Biochemist: A lone glutamate is the only acidic residue in this largely hydrophobic site on hydroxymethylglutaryl-CoA reductase from a Chloroflexota bacterium. The binder is a helical miniprotein.

Target: MLLIPPALLSKLYVKGSLNCSPENSEFKLKNVLAPSTIIGFEKVEVDGAPYPLDKVLLSKKNSVRLAASVTPQAPFLLNINEEVKVTLEGLKLSPGFHRIALHLESKEVGEVEIPVEDTVWES

Starting binder: MSEYEEFFENQIRILRERLEEDPEAAAIAFASMYIVFEMGIRGKIEISEELLERMYEAYRALADNDHPVAREFREDARPLLRALERRLRELRRR

Co-folded model of the target and the binder:
């Protein structure tokens, strides 16, 4: 079995979508790669530090779910061309470069890391 | 059994033919085929021997290409090429 390099998964990130408000930070992923059944989140990191999964929201169309609620029994489906908005509640990001990493498990390919890297600009 | 064959054929075409005019689409095609091939290794989908051969040739051609996108993925392509060779040998044994 091949380990999927995180650099390949960076293609999921919608470039420029990292957006920071006074209360929250958010970004978008678009599944341009392969159908995915997410069965759990291992961790979410912001600039190398863990972020609580019960403050991470996944928004798709008309539904919102906590990353902490995703299990093999209650999976999160992301089909080709679907977008998901990821919201980190309470996260404030200073202007500058930031790296967010989503560590999750796919039913199809196992453990993966999705890197999200972008620059937050002073408004 | 071949639900992904049309998808793979399109990604191979993009990688071979559109690298110069749309390098981002080619990079996405590279990443997409990598993941779908891994799904095949894990038994989640079936990939025909013919399609595996075409994937192998496409990735091998990419490994020798000097385009910046091809160079970016060269190191990732080496393990994939070895896995494709191994899978093709397995399918050809009696």
């Amino acid at each position: 079995m091949l380990l999927i390099p995180p650099a390949l998964l960076s293609k999921l990130y919608v470039k420029g979508s990292l957006n920071c408000s006074p209360e929250n930070s958010e970004f978008k992923l678009k599944n341009v790669l392969a159908p995915s059944t997410i069965i759990g989140f291992e961790k979410v990191e912001v600039d190398g530090a863990p972020y609580p999964l019960d403050k991470v929201l996944l928004s798709k169309k008309n539904s919102v779910r906590l990353a902490a609620s995703v299990t093999p029994q209650a999976p999160f489906l992301l089909n080709i061309n679907e977008e998901v908005k990821v919201t980190l509640e309470g996260l404030k990001l200073s202007p500058g470069f930031h790296r967010i990493a989503l560590h999750l498990e796919s039913k199809e390919v196992g453990e993966v890391e999705i890197p999200v890297e972008d620059t937050v600009w002073e408004s | 059994m071949s639900e992904y064959e049309e998808f793979f054929e399109n990604q191979i075409r993009i990688l071979r033919e559109r690298l110069e005019e749309d390098p981002e689409a080619a990079a996405i095609a590279f990443a997409s085929m990598y993941i779908v091939f891994e799904m095949g290794i894990r038994g989640k989908i079936e990939i025909s021997e013919e399609l595996l051969e075409r994937m192998y040739e496409a990735y091998r051609a990419l490994a020798d290409n000097d385009h910046p996108v091809a160079r970016e993925f060269r190191e990732d392509a080496r393990p994939l090429l070895r896995a494709l060779e191994r899978r093709l040998r397995e399918l050809r044994r009696r």

Structural biologist: All the structures and outcomes here are computed predictions, untested by experiment.

Biochemist: A27V+E38V in the binder: keep or toss?

Structural biologist: Keep; predicted binding improves, making this the current lead. In helix 2, Val27 rests against target Lys11, which alanine only grazed. Val38 gives up glutamate's contact with target Met1 and backbone hydrogen bond to Leu2, but still touches Leu2 and Val109, plausibly suiting these greasy neighbors better. Either mutation could be responsible.

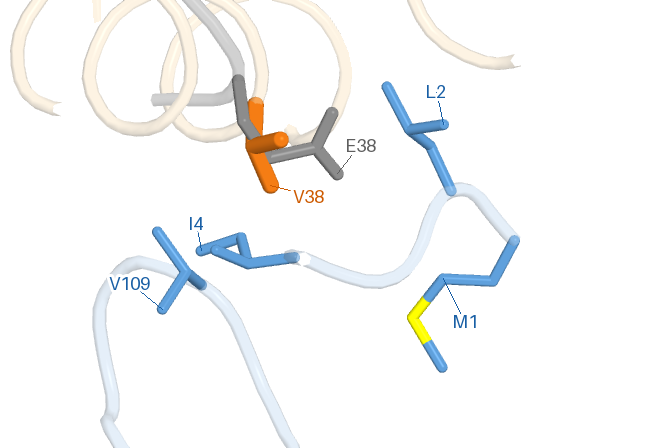
E38V near target Met1, Leu2, Ile4 and Val109, with the old side chain gray, the new one orange and target residues blue. Only one of the repeated predictions is pictured each time, with dashes for its possible hydrogen bonds; some don't hold up in repeat predictions, and the text doesn't count them.

Biochemist: Will the target be bound less tightly after V38A+F73W?

Structural biologist: Yes, much less tightly, the predictions say. Ala38 trades target Leu2 and Val109 for Leu3 and Ile4, while the binder's Tyr34 and Phe37 also lose Leu2. In helix 4, Trp73 drops phenylalanine's contact with target Leu8, so two hydrophobic patches suffer together.

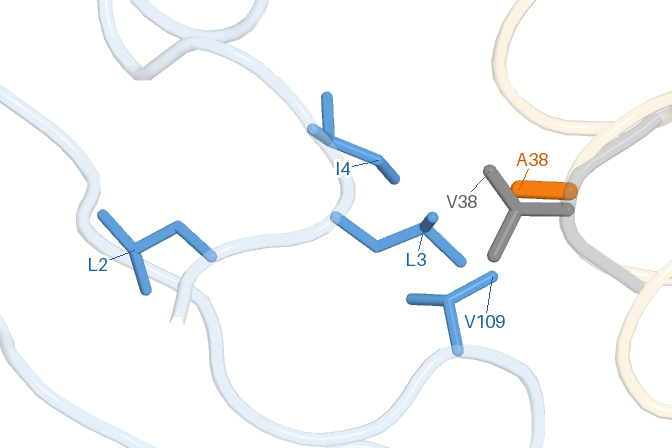
V38A beside target Leu2, Leu3, Ile4 and Val109.

Biochemist: Suppose someone swapped in S32V+I35W. Would that be an upgrade?

Structural biologist: No, more of a wash for predicted binding, so the current lead stays. The binder's Val32 cannot make serine's hydrogen bond to the target's Leu33 backbone. Trp35 retains target Ile4, Leu33 and Ala34 and adds Leu9, Ser36, Val109 and Val112. The extra packing may offset the missing bond.

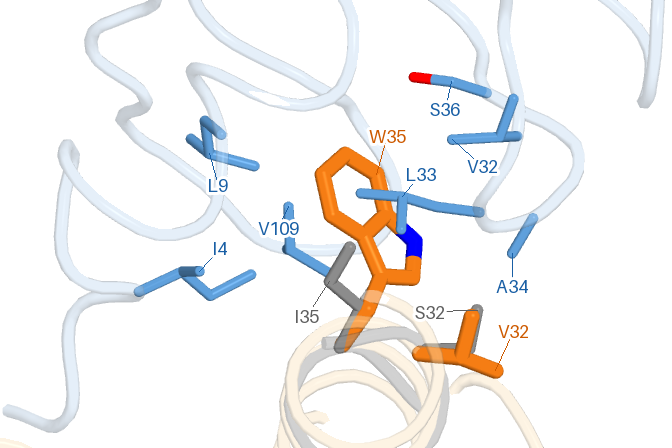
I35W and S32V with target Ile4, Leu9, Leu33, Ala34 and Val109.

Biochemist: With I41M+R42S, is binding tightened or loosened?

Structural biologist: Loosened, by the look of the model. Met41 loses isoleucine's contact with target Leu2. Arg42 hydrogen-bonded to the backbone of target Glu108 and lay against Val109, whereas serine seems too short, merely brushing Glu108.

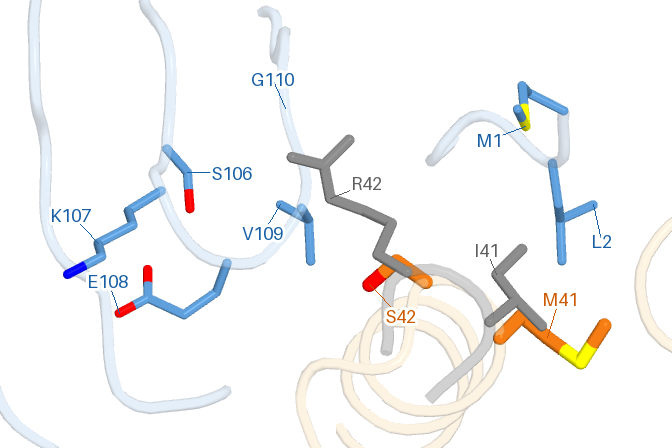
R42S and I41M near target Leu2, Glu108 and Val109.

Biochemist: Is binding better after F30V+F73S, or not?

Structural biologist: Not. It's predicted to be worse. Both phenylalanines pressed on target Leu8, and neither smaller replacement does, probably leaving that leucine less buried. Several binder residues also slip off target Leu2.

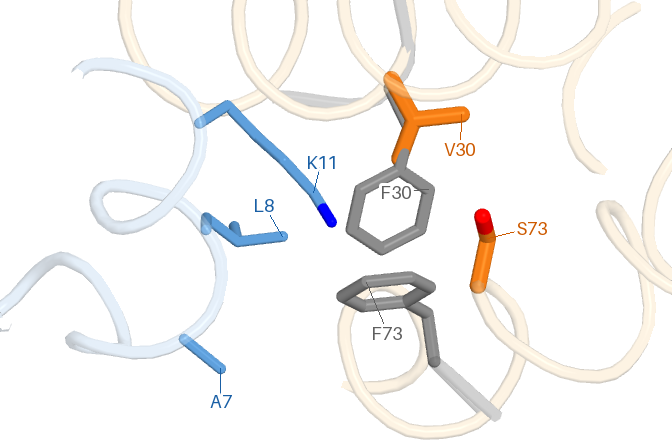
F73S and F30V around target Ala7, Leu8 and Lys11.

Biochemist: Keep or toss M39K+P79F?

Structural biologist: Toss; predicted binding worsens sharply. Lys39 touches target Glu108 as methionine did, with no salt bridge despite the opposite charges. Position 79 goes from grazing target Leu2 to grazing Leu3. Those shifts explain little, though the binder's Tyr34 and Phe37 lose target Leu2, and its Ile35 loses Ile4.

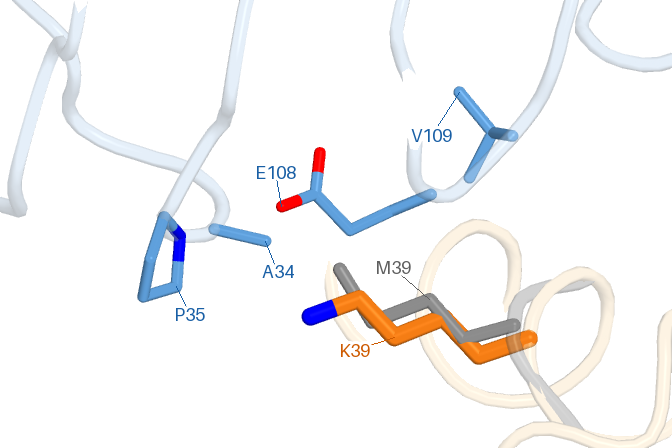
M39K near target Ala34, Pro35, Glu108 and Val109.

Biochemist: Would I35A+A83L leave the target less tightly bound?

Structural biologist: Yes, less tightly in the model. Ile35 nestled against target Ile4, Leu33 and Ala34, which alanine hardly reaches, likely leaving a hollow. Leu83, although larger, loses alanine's faint contact with target Leu2.

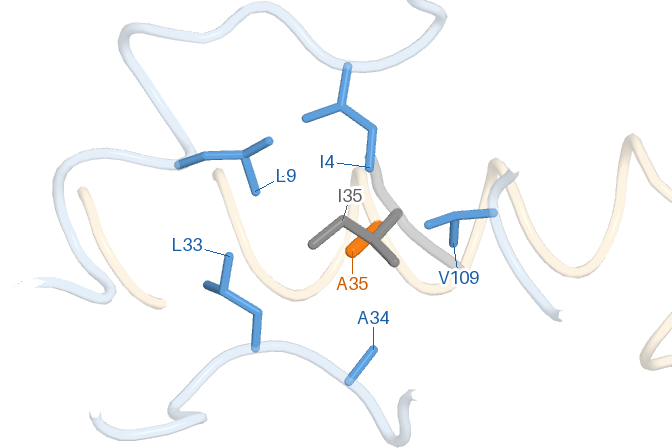
I35A facing target Ile4, Leu33 and Ala34.

Biochemist: Would swapping in Y34Q+V36T be an upgrade?

Structural biologist: No, a large predicted downgrade. Tyr34 spread across target Leu2, Ile4, Pro5 and Leu8, and glutamine retains only Leu8. Thr36 loses just a glancing contact with target Ala34, so I suspect the missing aromatic ring matters more.

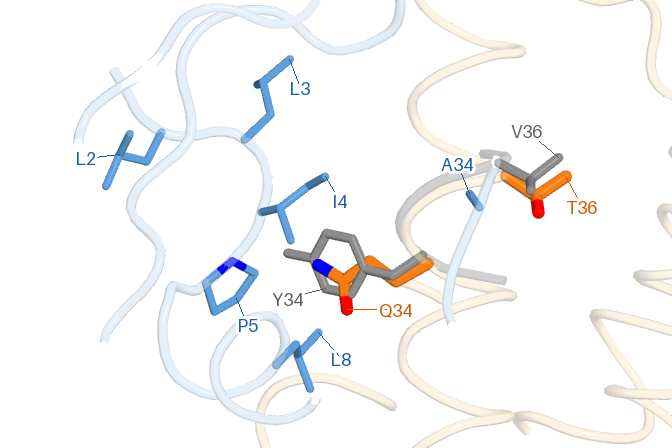
Y34Q and V36T with target Leu2, Ile4, Pro5, Leu8 and Ala34.

Biochemist: Does D76Y+P79E tighten or loosen binding?

Structural biologist: Tightens it, going by the prediction, and both mutations join the current lead. In helix 4, Tyr76 keeps aspartate's contact with target Pro5 and adds Ala7; aromatic rings often sit well on proline. Glu79 leans on target Leu2, which proline scarcely reached. Both may contribute.

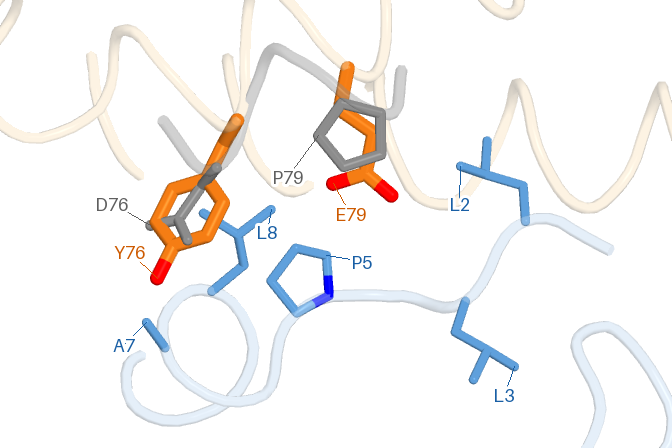
D76Y and P79E beside target Leu2, Pro5 and Ala7.

Biochemist: After V27Y+I28D, is binding better or not?

Structural biologist: Not. It's computed to be far worse. Tyr27 keeps target Lys11, reaches Leu8 and hydrogen-bonds to the Ala7 backbone, but the binder's Ala31 and Phe73 lose Leu8, perhaps crowded out. Asp28 puts a charge where isoleucine met target Val32, and hardly touches it.

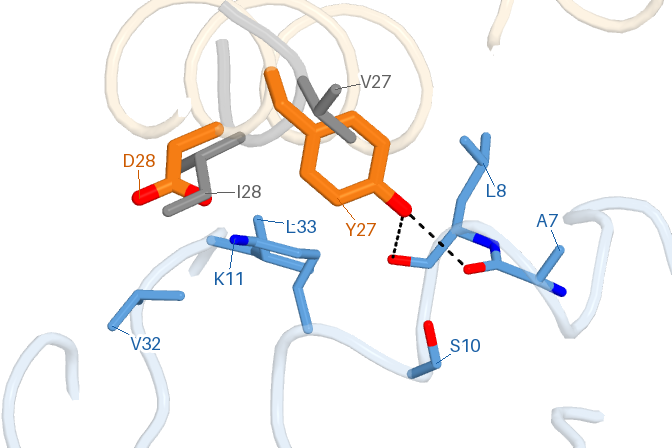
V27Y and I28D near target Ala7, Leu8, Lys11 and Val32.

Biochemist: And I35K+R42S: keep or toss?

Structural biologist: Toss; predicted binding is far worse, and the binder has no reliable placement. Serine removes the arginine that held the backbone of target Glu108, while lysine would bring a charge among target Ile4, Leu33 and Ala34. That burial is probably costly, but the new contacts are unknown.

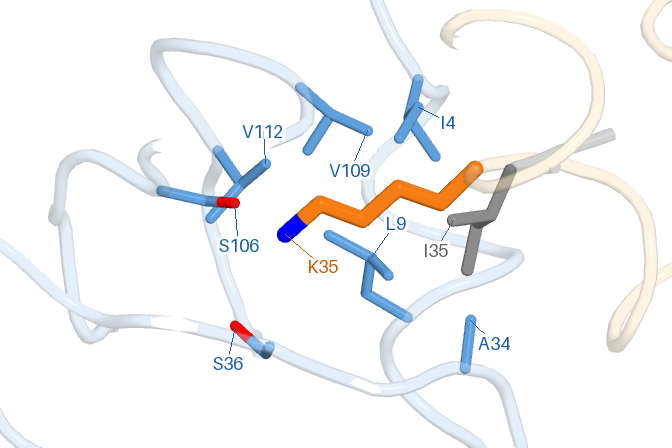
I35K, with the variant overlaid on the earlier design's pose, near target Ile4, Leu9, Ala34 and Val109.

Biochemist: Will I35V+L80V make it bind less tightly?

Structural biologist: Yes, less tightly, as modelled. Val35, one carbon shorter than isoleucine, keeps target Ile4 and Ala34 but loses Leu33. Val80 gives up a marginal contact with target Leu2. Underfilling at 35 would fit the alanine design too.

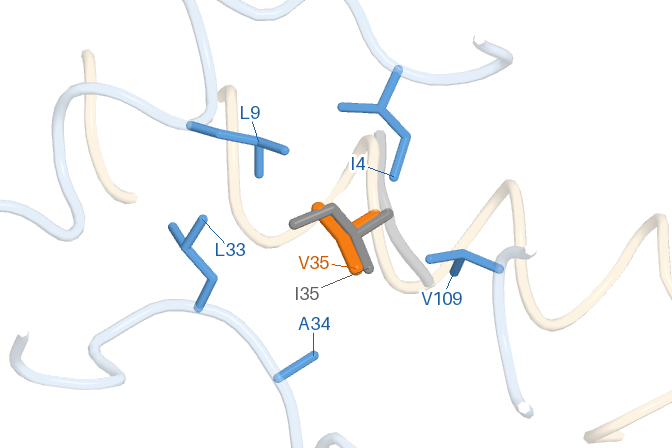
I35V among target Ile4, Leu33 and Ala34.

Biochemist: Suppose the mutations are V38K+R42P. An upgrade?

Structural biologist: No, a steep downgrade in predicted binding, and the binder shifts on the target. Lys38 keeps target Leu2 but loses Ile4 and Val109. Pro42 abandons arginine's hold on target Glu108 and Val109, and may also distort helix 2.

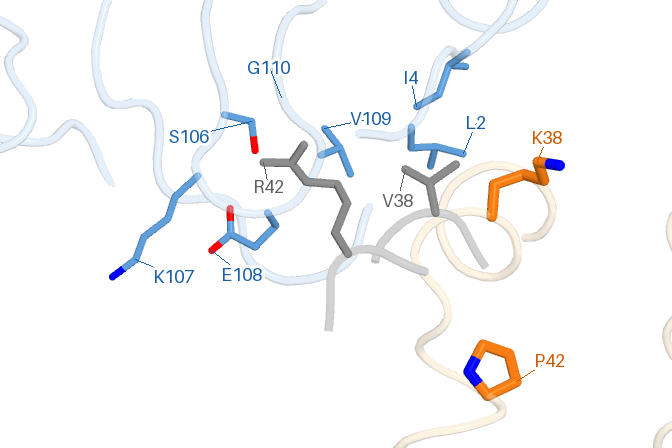
V38K and R42P with target Leu2, Ile4, Glu108 and Val109.

Biochemist: With S32V+R42Y, tightened or loosened?

Structural biologist: Loosened, the model suggests. Tyr42 touches target Met1 and Val109, but the backbone hydrogen bonds from binder position 42 to target Glu108 and from 32 to target Leu33 both disappear. S32V was tolerated alongside Trp35, which hints at the arginine's loss, unless tryptophan was compensating.

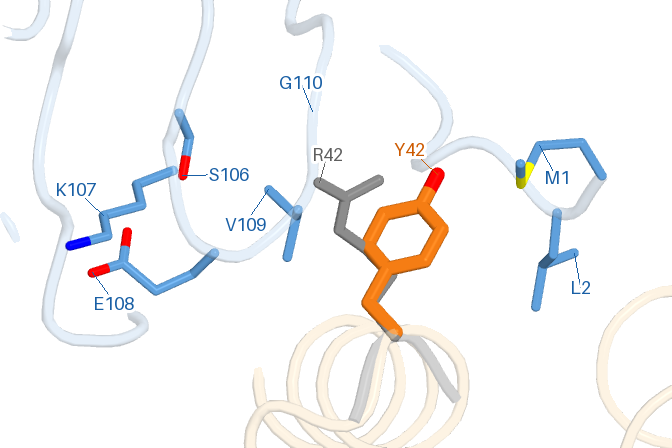
R42Y near target Met1, Glu108 and Val109.

Biochemist: Is binding any better after F30M+V38L?

Structural biologist: No, it's expected to be much worse. Met30 only skims target Leu8, where phenylalanine sat firmly. Leu38 keeps target Leu2 and Ile4 but loses Val109. Both remain hydrophobic, so shape seems to matter as well.

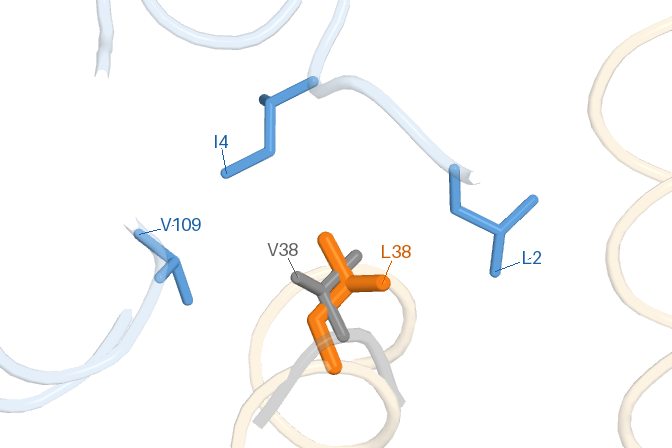
V38L beside target Leu2, Ile4 and Val109.

Biochemist: Q11R+F73Y: keep or toss?

Structural biologist: Keep; predicted binding improves, and this becomes the current lead. Binder position 11, in helix 1, makes no lasting target contact as either glutamine or arginine. Tyr73 rests on target Leu8 just as phenylalanine did, so the contacts don't explain the gain.

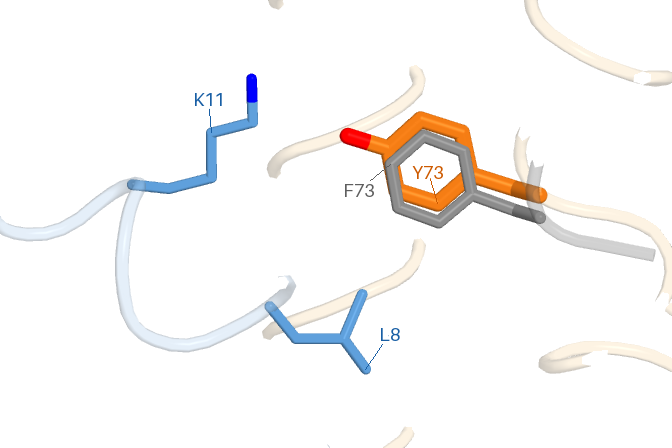
F73Y next to target Leu8 and Lys11.

Biochemist: Which design comes out best overall?

Structural biologist: That last one, carrying Q11R+A27V+E38V+F73Y+D76Y+P79E. It is predicted to bind far better than the starting design, with a confidently modelled interface.

Final binder: MSEYEEFFENRIRILRERLEEDPEAAVIAFASMYIVFVMGIRGKIEISEELLERMYEAYRALADNDHPVAREYREYARELLRALERRLRELRRR

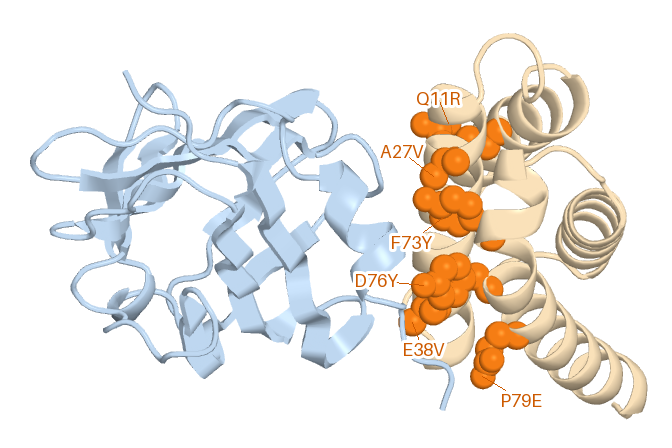
The whole final complex, with the target pale blue, the binder pale orange and side chains that differ from the start as orange spheres.

Biochemist: So what does this target want from a binder?

Structural biologist: The predictions favor well-fitted hydrophobic side chains along helix 2, though paired mutations make each assignment an inference. That means Tyr34 across target Leu2, Pro5 and Leu8, isoleucine or perhaps tryptophan at 35 against target Ile4, Leu33 and Ala34, and compact Val38 between target Leu2, Ile4 and Val109. Target Leu8 is best covered by Phe30 together with tyrosine or phenylalanine at 73.

Around that core, the favored design puts Val27 on target Lys11, Ile28 on target Val32, Tyr76 on target Pro5 and Ala7, and Glu79 on target Leu2. Its polar anchors are Glu24, in a salt bridge with target Lys11, and Ser32 and Arg42, hydrogen-bonded to the target backbone at Leu33 and Glu108. The predictions argue against charges at 28, 35 or 38, shrinking 30, 34, 35 or 38, replacing Arg42, and adding bulk that costs the binder its hold on target Leu2 or Leu8.